# Reshaping a minibinder against a Phytophthora polyprotein

A phenylalanine sits on a helix of the target, a Phytophthora polyprotein or perhaps one domain of it, and the starting three-helix minibinder gathers several side chains around its ring.

Target sequence: MTDTEEQLRLAAQEFMTKNKSDIIKLDVSTYSGEGEGRLHLNRWFCEVEIAVEARQISTELARTRFVLSKEEKKAKEWALTKLVADESCFPTVQSMKADLRLEFEPP

Starting binder: SLEAEIAARLRRLRRKGMILIEVMLSEGYSEKTAEEGAKLVDDIYENLKKKEGILRALSVSERIFDEMIEEAESN

Backbone model:
């Protein structure tokens, strides 16, 4: 029992270690939902889209998860609350961006 | 009930899979690698469920997801 679990944990760690050499990181700012104005949100959208293209993230699932990964504070809490309620709530980046505008863009 | 607890743990396990993908993409792992990581643990879960039962599969899989997330975040 314990040895079997340890073997599986080591295999998972070896998977992670094996793939570290292929990591490509880009600096992308996080969006908190606590800033001002439409321009702040739209500027962040541009940063994210540039990174998505540079990283060649192709599927909408991966694209929306990348956007989620660059949210913090109020924006992250909002997104996680929606995902807890409905795992399919962000089917595309475009729908996710529309939802973010509705929630965080000033009137 | 036990069935309700298992259902809740399954939802939490699925959420950990989504978090792993999110974190790995944020840390610069490729899309393919992030998906393979989540699938690795899903396969572990299914194998353990058949061999050792669903409670054991949940416990081990939850722990492995947490460790992989922590490893990815340590970059």
């Amino acid at each position: 029992m314990t040895d079997t679990e340890e073997q599986l944990r080591l295999a998972a760690q070896e998977f992670m270690t094996k793939n570290k050499s292929d990591i490509i990181k880009l600096d992308v700012s996080t969006y908190s939902g606590e800033g001002e104005g439409r321009l702040h949100l739209n500027r962040w959208f541009c940063e994210v889209e540039i990174a998505v293209e540079a990283r060649q993230i192709s599927t909408e699932l991966a694209r929306t998860r990348f956007v989620l990964s660059k949210e913090e504070k109020k924006a992250k809490e909002w997104a996680l609350t929606k995902l807890v309620a409905d795992e399919s709530c962000f089917p595309t980046v475009q729908s996710m961006k529309a939802d973010l505008r509705l929630e965080f863009e000033p009137p | 009930s036990l069935e309700a607890e298992i259902a809740a743990r399954l939802r939490r396990l699925r959420r950990k899979g989504m978090i792993l993908i999110e974190v790995m993409l944020s840390e610069g792992y490729s899309e393919k690698t992030a998906e393979e990581g989540a699938k690795l643990v899903d396969d572990i879960y299914e194998n353990l469920k058949k061999k050792e039962g669903i409670l054991r599969a949940l416990s081990v899989s939850e722990r492995i997801f947490d460790e992989m997330i922590e490893e990815a975040e340590s970059n």

All structures and binding effects here are model predictions, and experiments might show something different. Each trial makes substitutions in the incumbent, the best binder so far, and is compared with it.

## Leu25→Asp

The binder's Leu25, in helix 1, rests against target Ala62 and hydrogen-bonds to Arg55 through the backbone. Would dropping this substitution mean missing a better binder?

No, predicted binding falls sharply, and the variant finds no reliable placement. Aspartate probably puts a charge, costly to strip of water, where a nonpolar side chain fits.

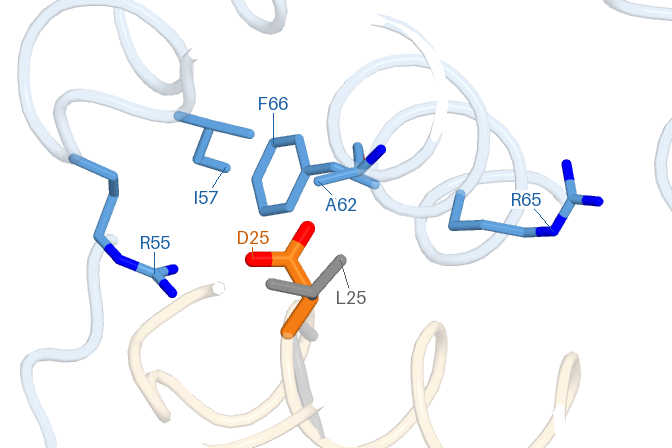
Leu25→Asp, laid onto the earlier pose near target Arg55, Ala62 and Arg65, with the old side chain gray, the new one orange and target residues blue. The close-ups each come from a single predicted structure, whose polar contacts are dashed; the discussion ignores those that don't recur across predictions.

## Glu27→Trp, Leu48→Tyr and Ile64→Lys

Binder Glu27 forms a salt bridge with target Lys25. Leu48 touches target Leu8, and Ile64 touches both Leu8 and Arg9. Is this trio likely to make the binder stickier?

No, it is likely far less sticky, with no dependable pose. Lysine may sit badly between a leucine and an arginine, but any of the three could be responsible.

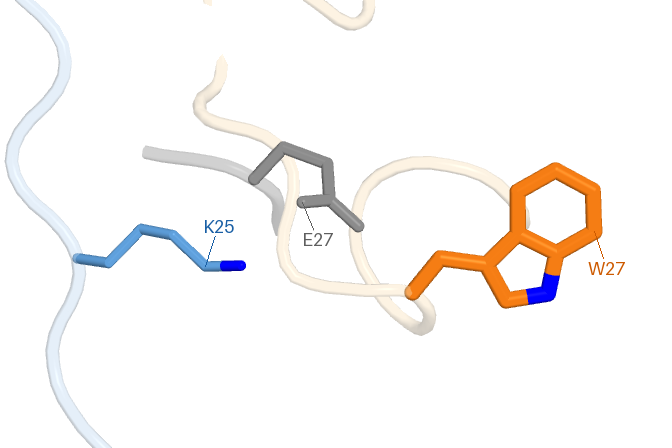
Glu27→Trp, overlaid on the earlier pose beside target Lys25.

## Arg56→Tyr

In helix 3, binder Arg56 pairs with the opposite charge of target Glu5. Does tyrosine improve binding?

No, predicted binding stays about the same, so the incumbent remains. Tyrosine only grazes Glu5, suggesting that this salt bridge contributes little.

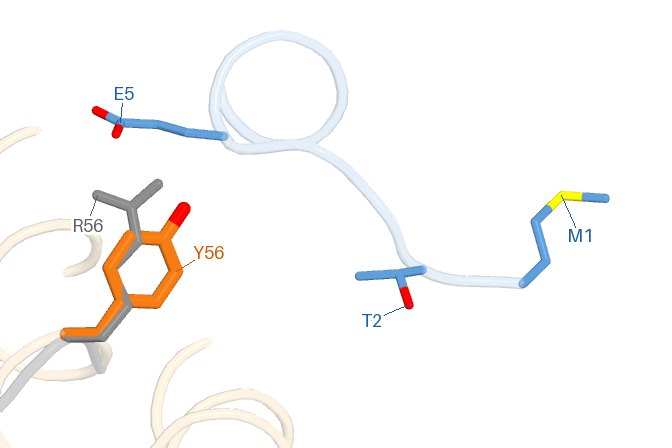
Arg56→Tyr with target Met1, Thr2 and Glu5.

## Met68→Leu

Binder Met68, also in helix 3, lies against target Ala12, Phe15 and Met16. Should we expect leucine to keep, gain or lose binding?

It likely keeps it, and the incumbent stays. Leucine retains Ala12 and Met16 but misses Phe15, while binder Asn75 loses its hydrogen bond to target Lys20. A shorter nonpolar side chain apparently suffices.

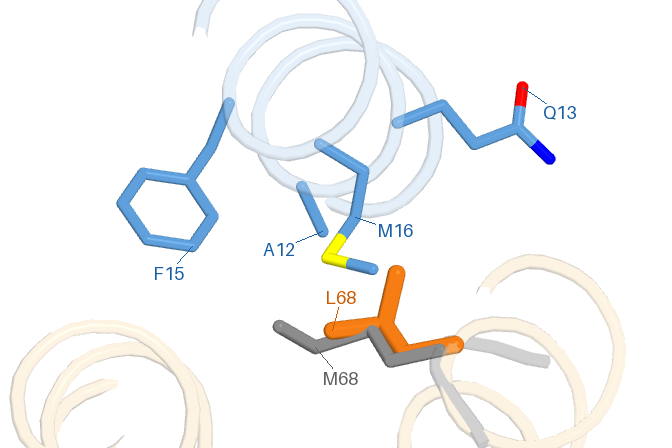
Met68→Leu among target Ala12, Phe15 and Met16.

## Gly28→Ala, Glu35→Val and Glu71→Asp

The binder's loop residue Gly28 hydrogen-bonds backbone to backbone with target Ile24. Glu35 skims target Thr59, while Glu71 touches Met16 and salt-bridges Lys20. Would skipping this set cost us a better binder?

No, computed binding drops steeply and the placement becomes uncertain. Glycine may permit a turn that alanine strains, though the trial cannot separate the three.

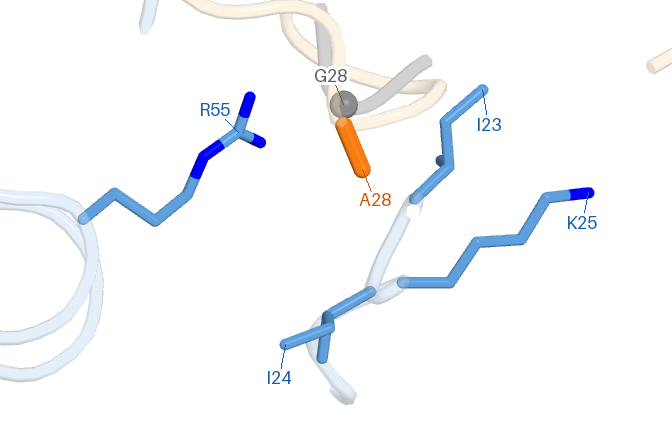
Gly28→Ala near target Ile23, Ile24, Lys25 and Arg55.

## Gly37→Ala, Glu67→Gln and Glu71→Lys

Binder Gly37 lightly brushes target Phe15. Glu67 and Glu71 form salt bridges with target Arg9 and Lys20, respectively. Is the variant likely to be stickier?

No, likely less sticky. Ala37 settles against Phe15 and Lys71 still touches Met16, but both salt bridges vanish, as does binder Asn75's bond to Lys20. Losing acidic partners for these basic residues plausibly outweighs the added packing.

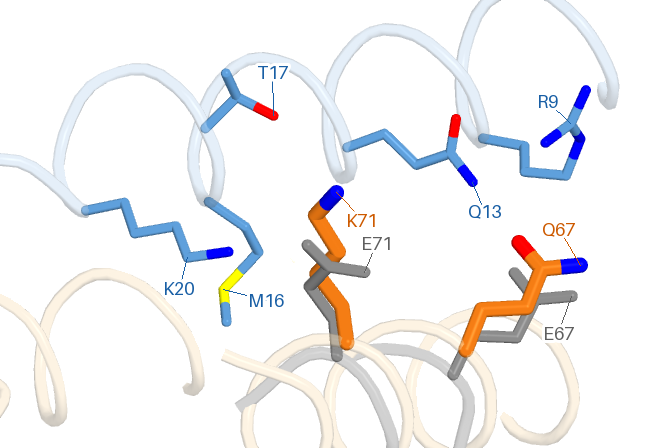
Glu71→Lys and Glu67→Gln facing target Arg9, Met16 and Lys20.

## Leu25→Val, Glu52→Arg and Arg56→Ile

Binder Leu25 meets target Ala62 and Arg55, Glu52 just reaches Thr4, and Arg56 pairs with Glu5. Does this combination bind better?

No, it is predicted to bind far worse. Val25 keeps the Arg55 backbone bond but trades Ala62 for Ile57, and neither Arg52 nor Ile56 holds a lasting contact. Binder Arg63 loses its Glu5 salt bridge and approaches target Arg9, so repulsion may add to altered packing.

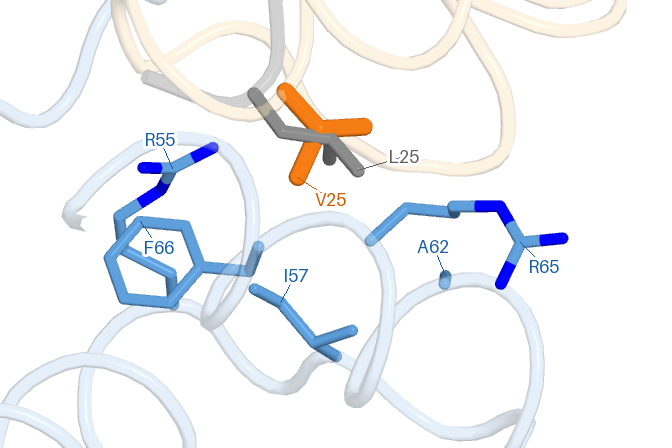
Leu25→Val with target Arg55, Ile57 and Ala62.

## Arg14→Tyr, Glu22→Ile and Gly28→Asp

Binder Arg14 salt-bridges target Glu87. Glu22 lies against target Leu68 and Ser69 and pairs with Lys76, while Gly28 bonds to Ile24's backbone. Will the variant keep, gain or lose binding?

It likely loses a great deal, and no convincing complex emerges. Replacing the loop glycine is again a suspect, though two charge pairs are also removed.

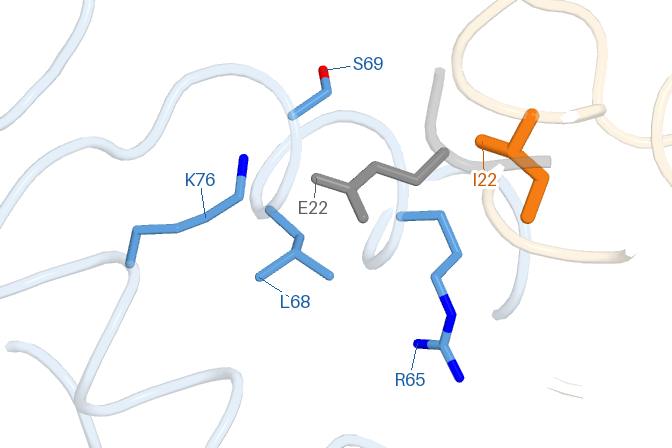
Glu22→Ile, superimposed on the earlier pose near target Leu68, Ser69 and Lys76.

## Met24→Leu, Leu25→Asp and Glu35→Tyr

Binder Met24 touches target Met16, Leu25 meets Ala62 and Arg55, and Glu35 skims Thr59. Would discarding this trio overlook a better binder?

No, modelled binding is far weaker, with no settled pose. Leu25→Asp does that alone, so we learn little about its companions.

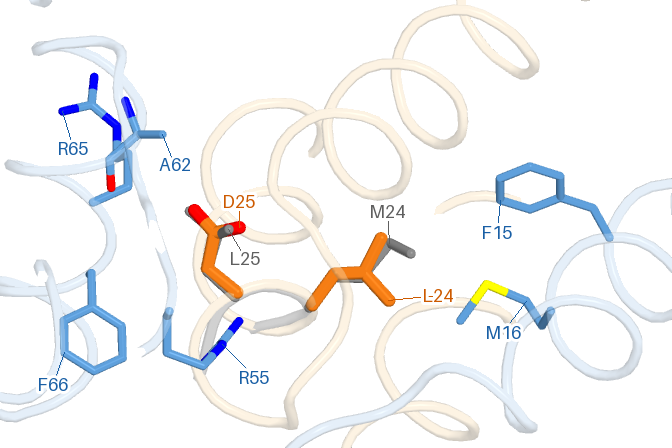
Leu25→Asp and Met24→Leu, laid onto the earlier pose near target Phe15, Met16, Arg55 and Ala62.

## Glu36→Ser

In helix 2, binder Glu36 leans on target Phe15. Is serine likely to make the binder stickier?

No, binding is likely unchanged, and the incumbent holds. Serine still touches the ring, so glutamate's length and charge seem unnecessary.

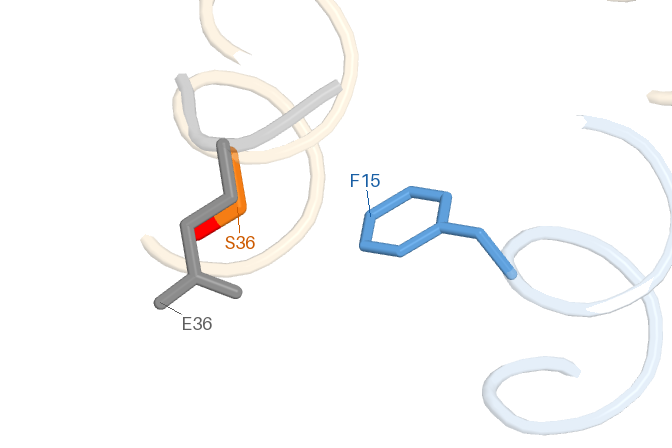
Glu36→Ser beside target Phe15.

## Asn75→Trp

The binder's last residue, Asn75, hydrogen-bonds to target Lys20. Does tryptophan strengthen binding?

No, predicted binding weakens. The ring only brushes target Lys20 and Lys25, and binder Glu71 stops packing against Lys20. Since Met68→Leu sheds the same hydrogen bond harmlessly, poorly accommodated bulk may be the better explanation.

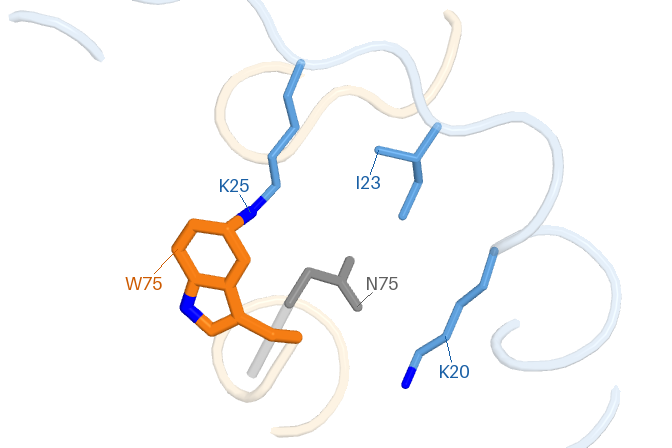
Asn75→Trp near target Lys20, Ile23 and Lys25.

## Glu31→Phe

Early in helix 2, binder Glu31 hydrogen-bonds to target Ser58 and Thr59, including their backbone, and touches Ala62. Should phenylalanine keep, gain or lose binding?

It likely gains, and the variant becomes the incumbent. Phe31 nestles against target Leu61, Ala62 and Arg65, where covering nonpolar surface probably repays the lost hydrogen bonds.

Other contacts shift too. Binder Arg15 gains target Glu77 and Leu80, and Glu22 presses closer to Lys76. Binder Leu25 leaves Ala62, while Tyr29 and Asn75 lose their bonds to target Arg55 and Lys20.

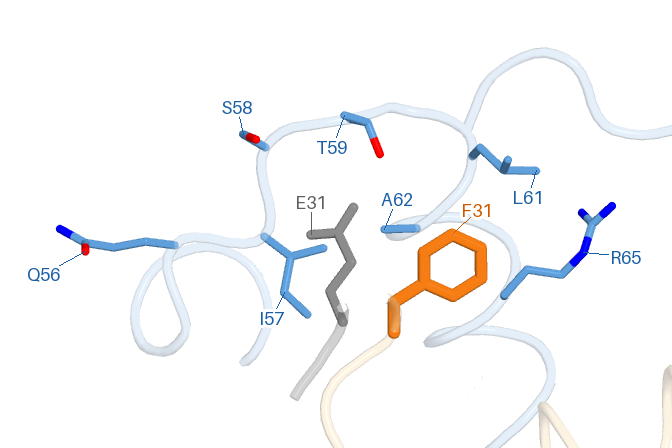
Glu31→Phe with target Ser58, Thr59, Leu61, Ala62 and Arg65.

## Leu25→Ser, Leu40→Tyr and Ser74→Gln

Binder Leu25 now rests on target Arg65. Leu40 covers target Ala12 and Phe15, and Ser74 grazes Lys20. Would leaving these out forfeit a better binder?

No, predicted binding collapses and the pose is unresolved. Serine may cover too little or tyrosine may crowd its site, but neither is tested alone.

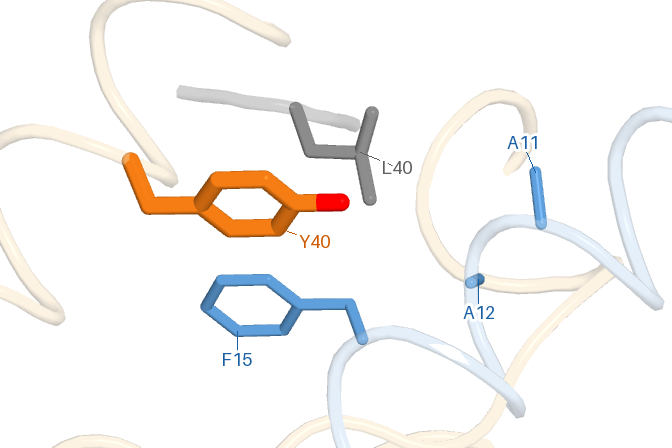
Leu40→Tyr, overlaid on the earlier pose by target Ala11, Ala12 and Phe15.

## Arg15→Tyr, Glu22→Leu and Met68→Ile

Binder Arg15 salt-bridges target Glu77 and touches Leu80 and Val84. Glu22 meets target Leu68 and Ser69 and pairs with Lys76, while Met68 covers Ala12, Phe15 and Met16. Is this set likely to be stickier?

Yes, likely stickier, and all three enter the incumbent. Tyr15 touches target Val84, Leu22 meets Arg65, Leu68 and Ser69, and Ile68 keeps Ala12 and Met16. Binder Glu71 loses its packing with Met16 and Lys20.

Nonpolar contact may be worth more than the surrendered salt bridges, though the credit cannot be divided. The earlier loss involving Glu22→Ile could reflect isoleucine's shape or its companion substitutions.

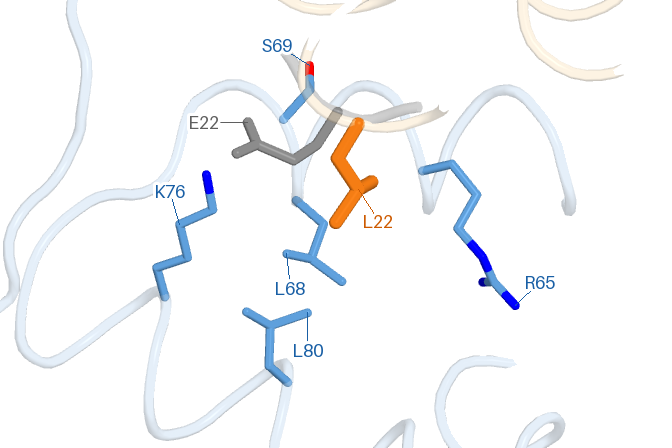
Glu22→Leu among target Arg65, Leu68, Ser69 and Lys76.

## Ile64→Val

In helix 3, binder Ile64 spans target Leu8 and Arg9. Does valine bind better?

No, it is predicted to bind worse. One carbon shorter, it keeps Leu8 but loses Arg9, and binder Tyr29 and Thr33 slip from target Lys20 and Phe15. Isoleucine's reach probably helps seat the binder.

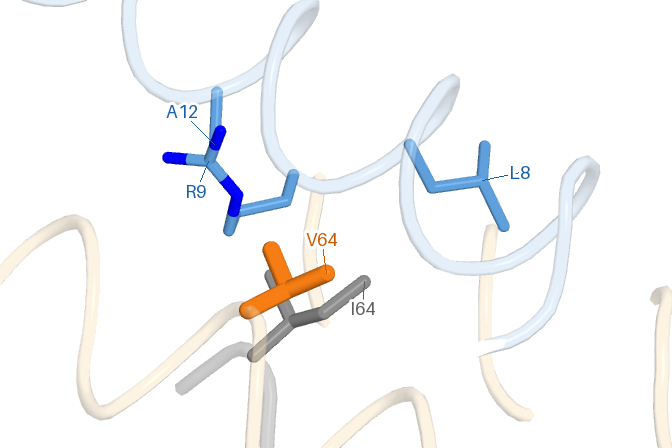
Ile64→Val near target Leu8, Arg9 and Ala12.

## Val60→Phe

One helical turn away, binder Val60 touches target Glu5. Is phenylalanine expected to keep, gain or lose binding?

It is expected to gain, and the incumbent takes it on. Phe60 reaches both Glu5 and Arg9, probably covering their nonpolar stems. Binder Met24 gains target Phe15, and Leu48 gains Thr4 and Glu5. This apparently outweighs binder Arg63's lost Glu5 salt bridge and Tyr29's lost contacts with Met16 and Lys20.

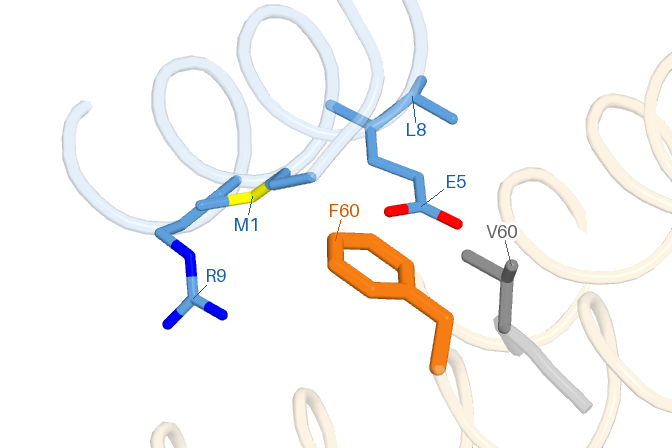
Val60→Phe with target Glu5, Leu8 and Arg9.

## Glu27→Gln

At the end of helix 1, binder Glu27 salt-bridges target Lys25. Would passing over glutamine mean missing a better binder?

No, predicted binding is about the same, and the incumbent stands. Glutamine hydrogen-bonds to Lys25, so a neutral polar partner seems sufficient.

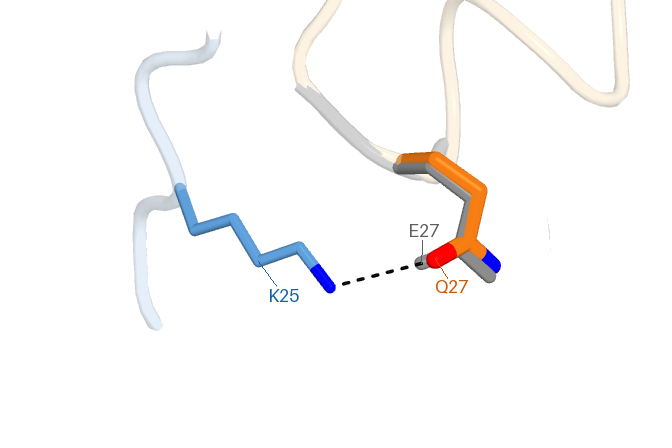
Glu27→Gln beside target Lys25.

## What this target wants

The best design carries Arg15→Tyr, Glu22→Leu, Glu31→Phe, Val60→Phe and Met68→Ile. It is predicted to bind far better than the start, with a confidently modelled interface.

Final binder: SLEAEIAARLRRLRYKGMILILVMLSEGYSFKTAEEGAKLVDDIYENLKKKEGILRALSFSERIFDEIIEEAESN

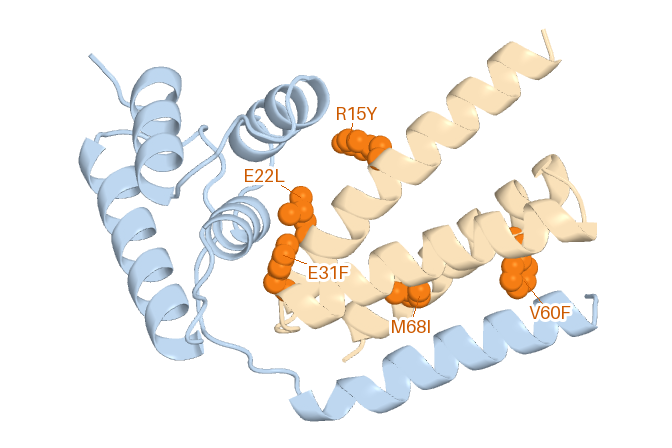
The final complex, with the target pale blue, the binder pale orange and side chains that differ from the start as orange spheres.

The predictions favor broad nonpolar coverage. The clearest support is for phenylalanine at binder position 31, against target Leu61, Ala62 and Arg65, and at 60, against Glu5 and Arg9. Binder Tyr15, Leu22 and Ile68 are favored as a group. The models also favor keeping binder Leu25 and Ile64 and, less certainly, Gly28 for its backbone bond, Leu40 against target Phe15, and acidic residues at 67 and 71.

Binder positions 27, 36 and 56 tolerate glutamine, serine and tyrosine, respectively, so a salt bridge is not always worth protecting. The predictions argue against aspartate at binder position 25, a shortened side chain at 64 and tryptophan at 75.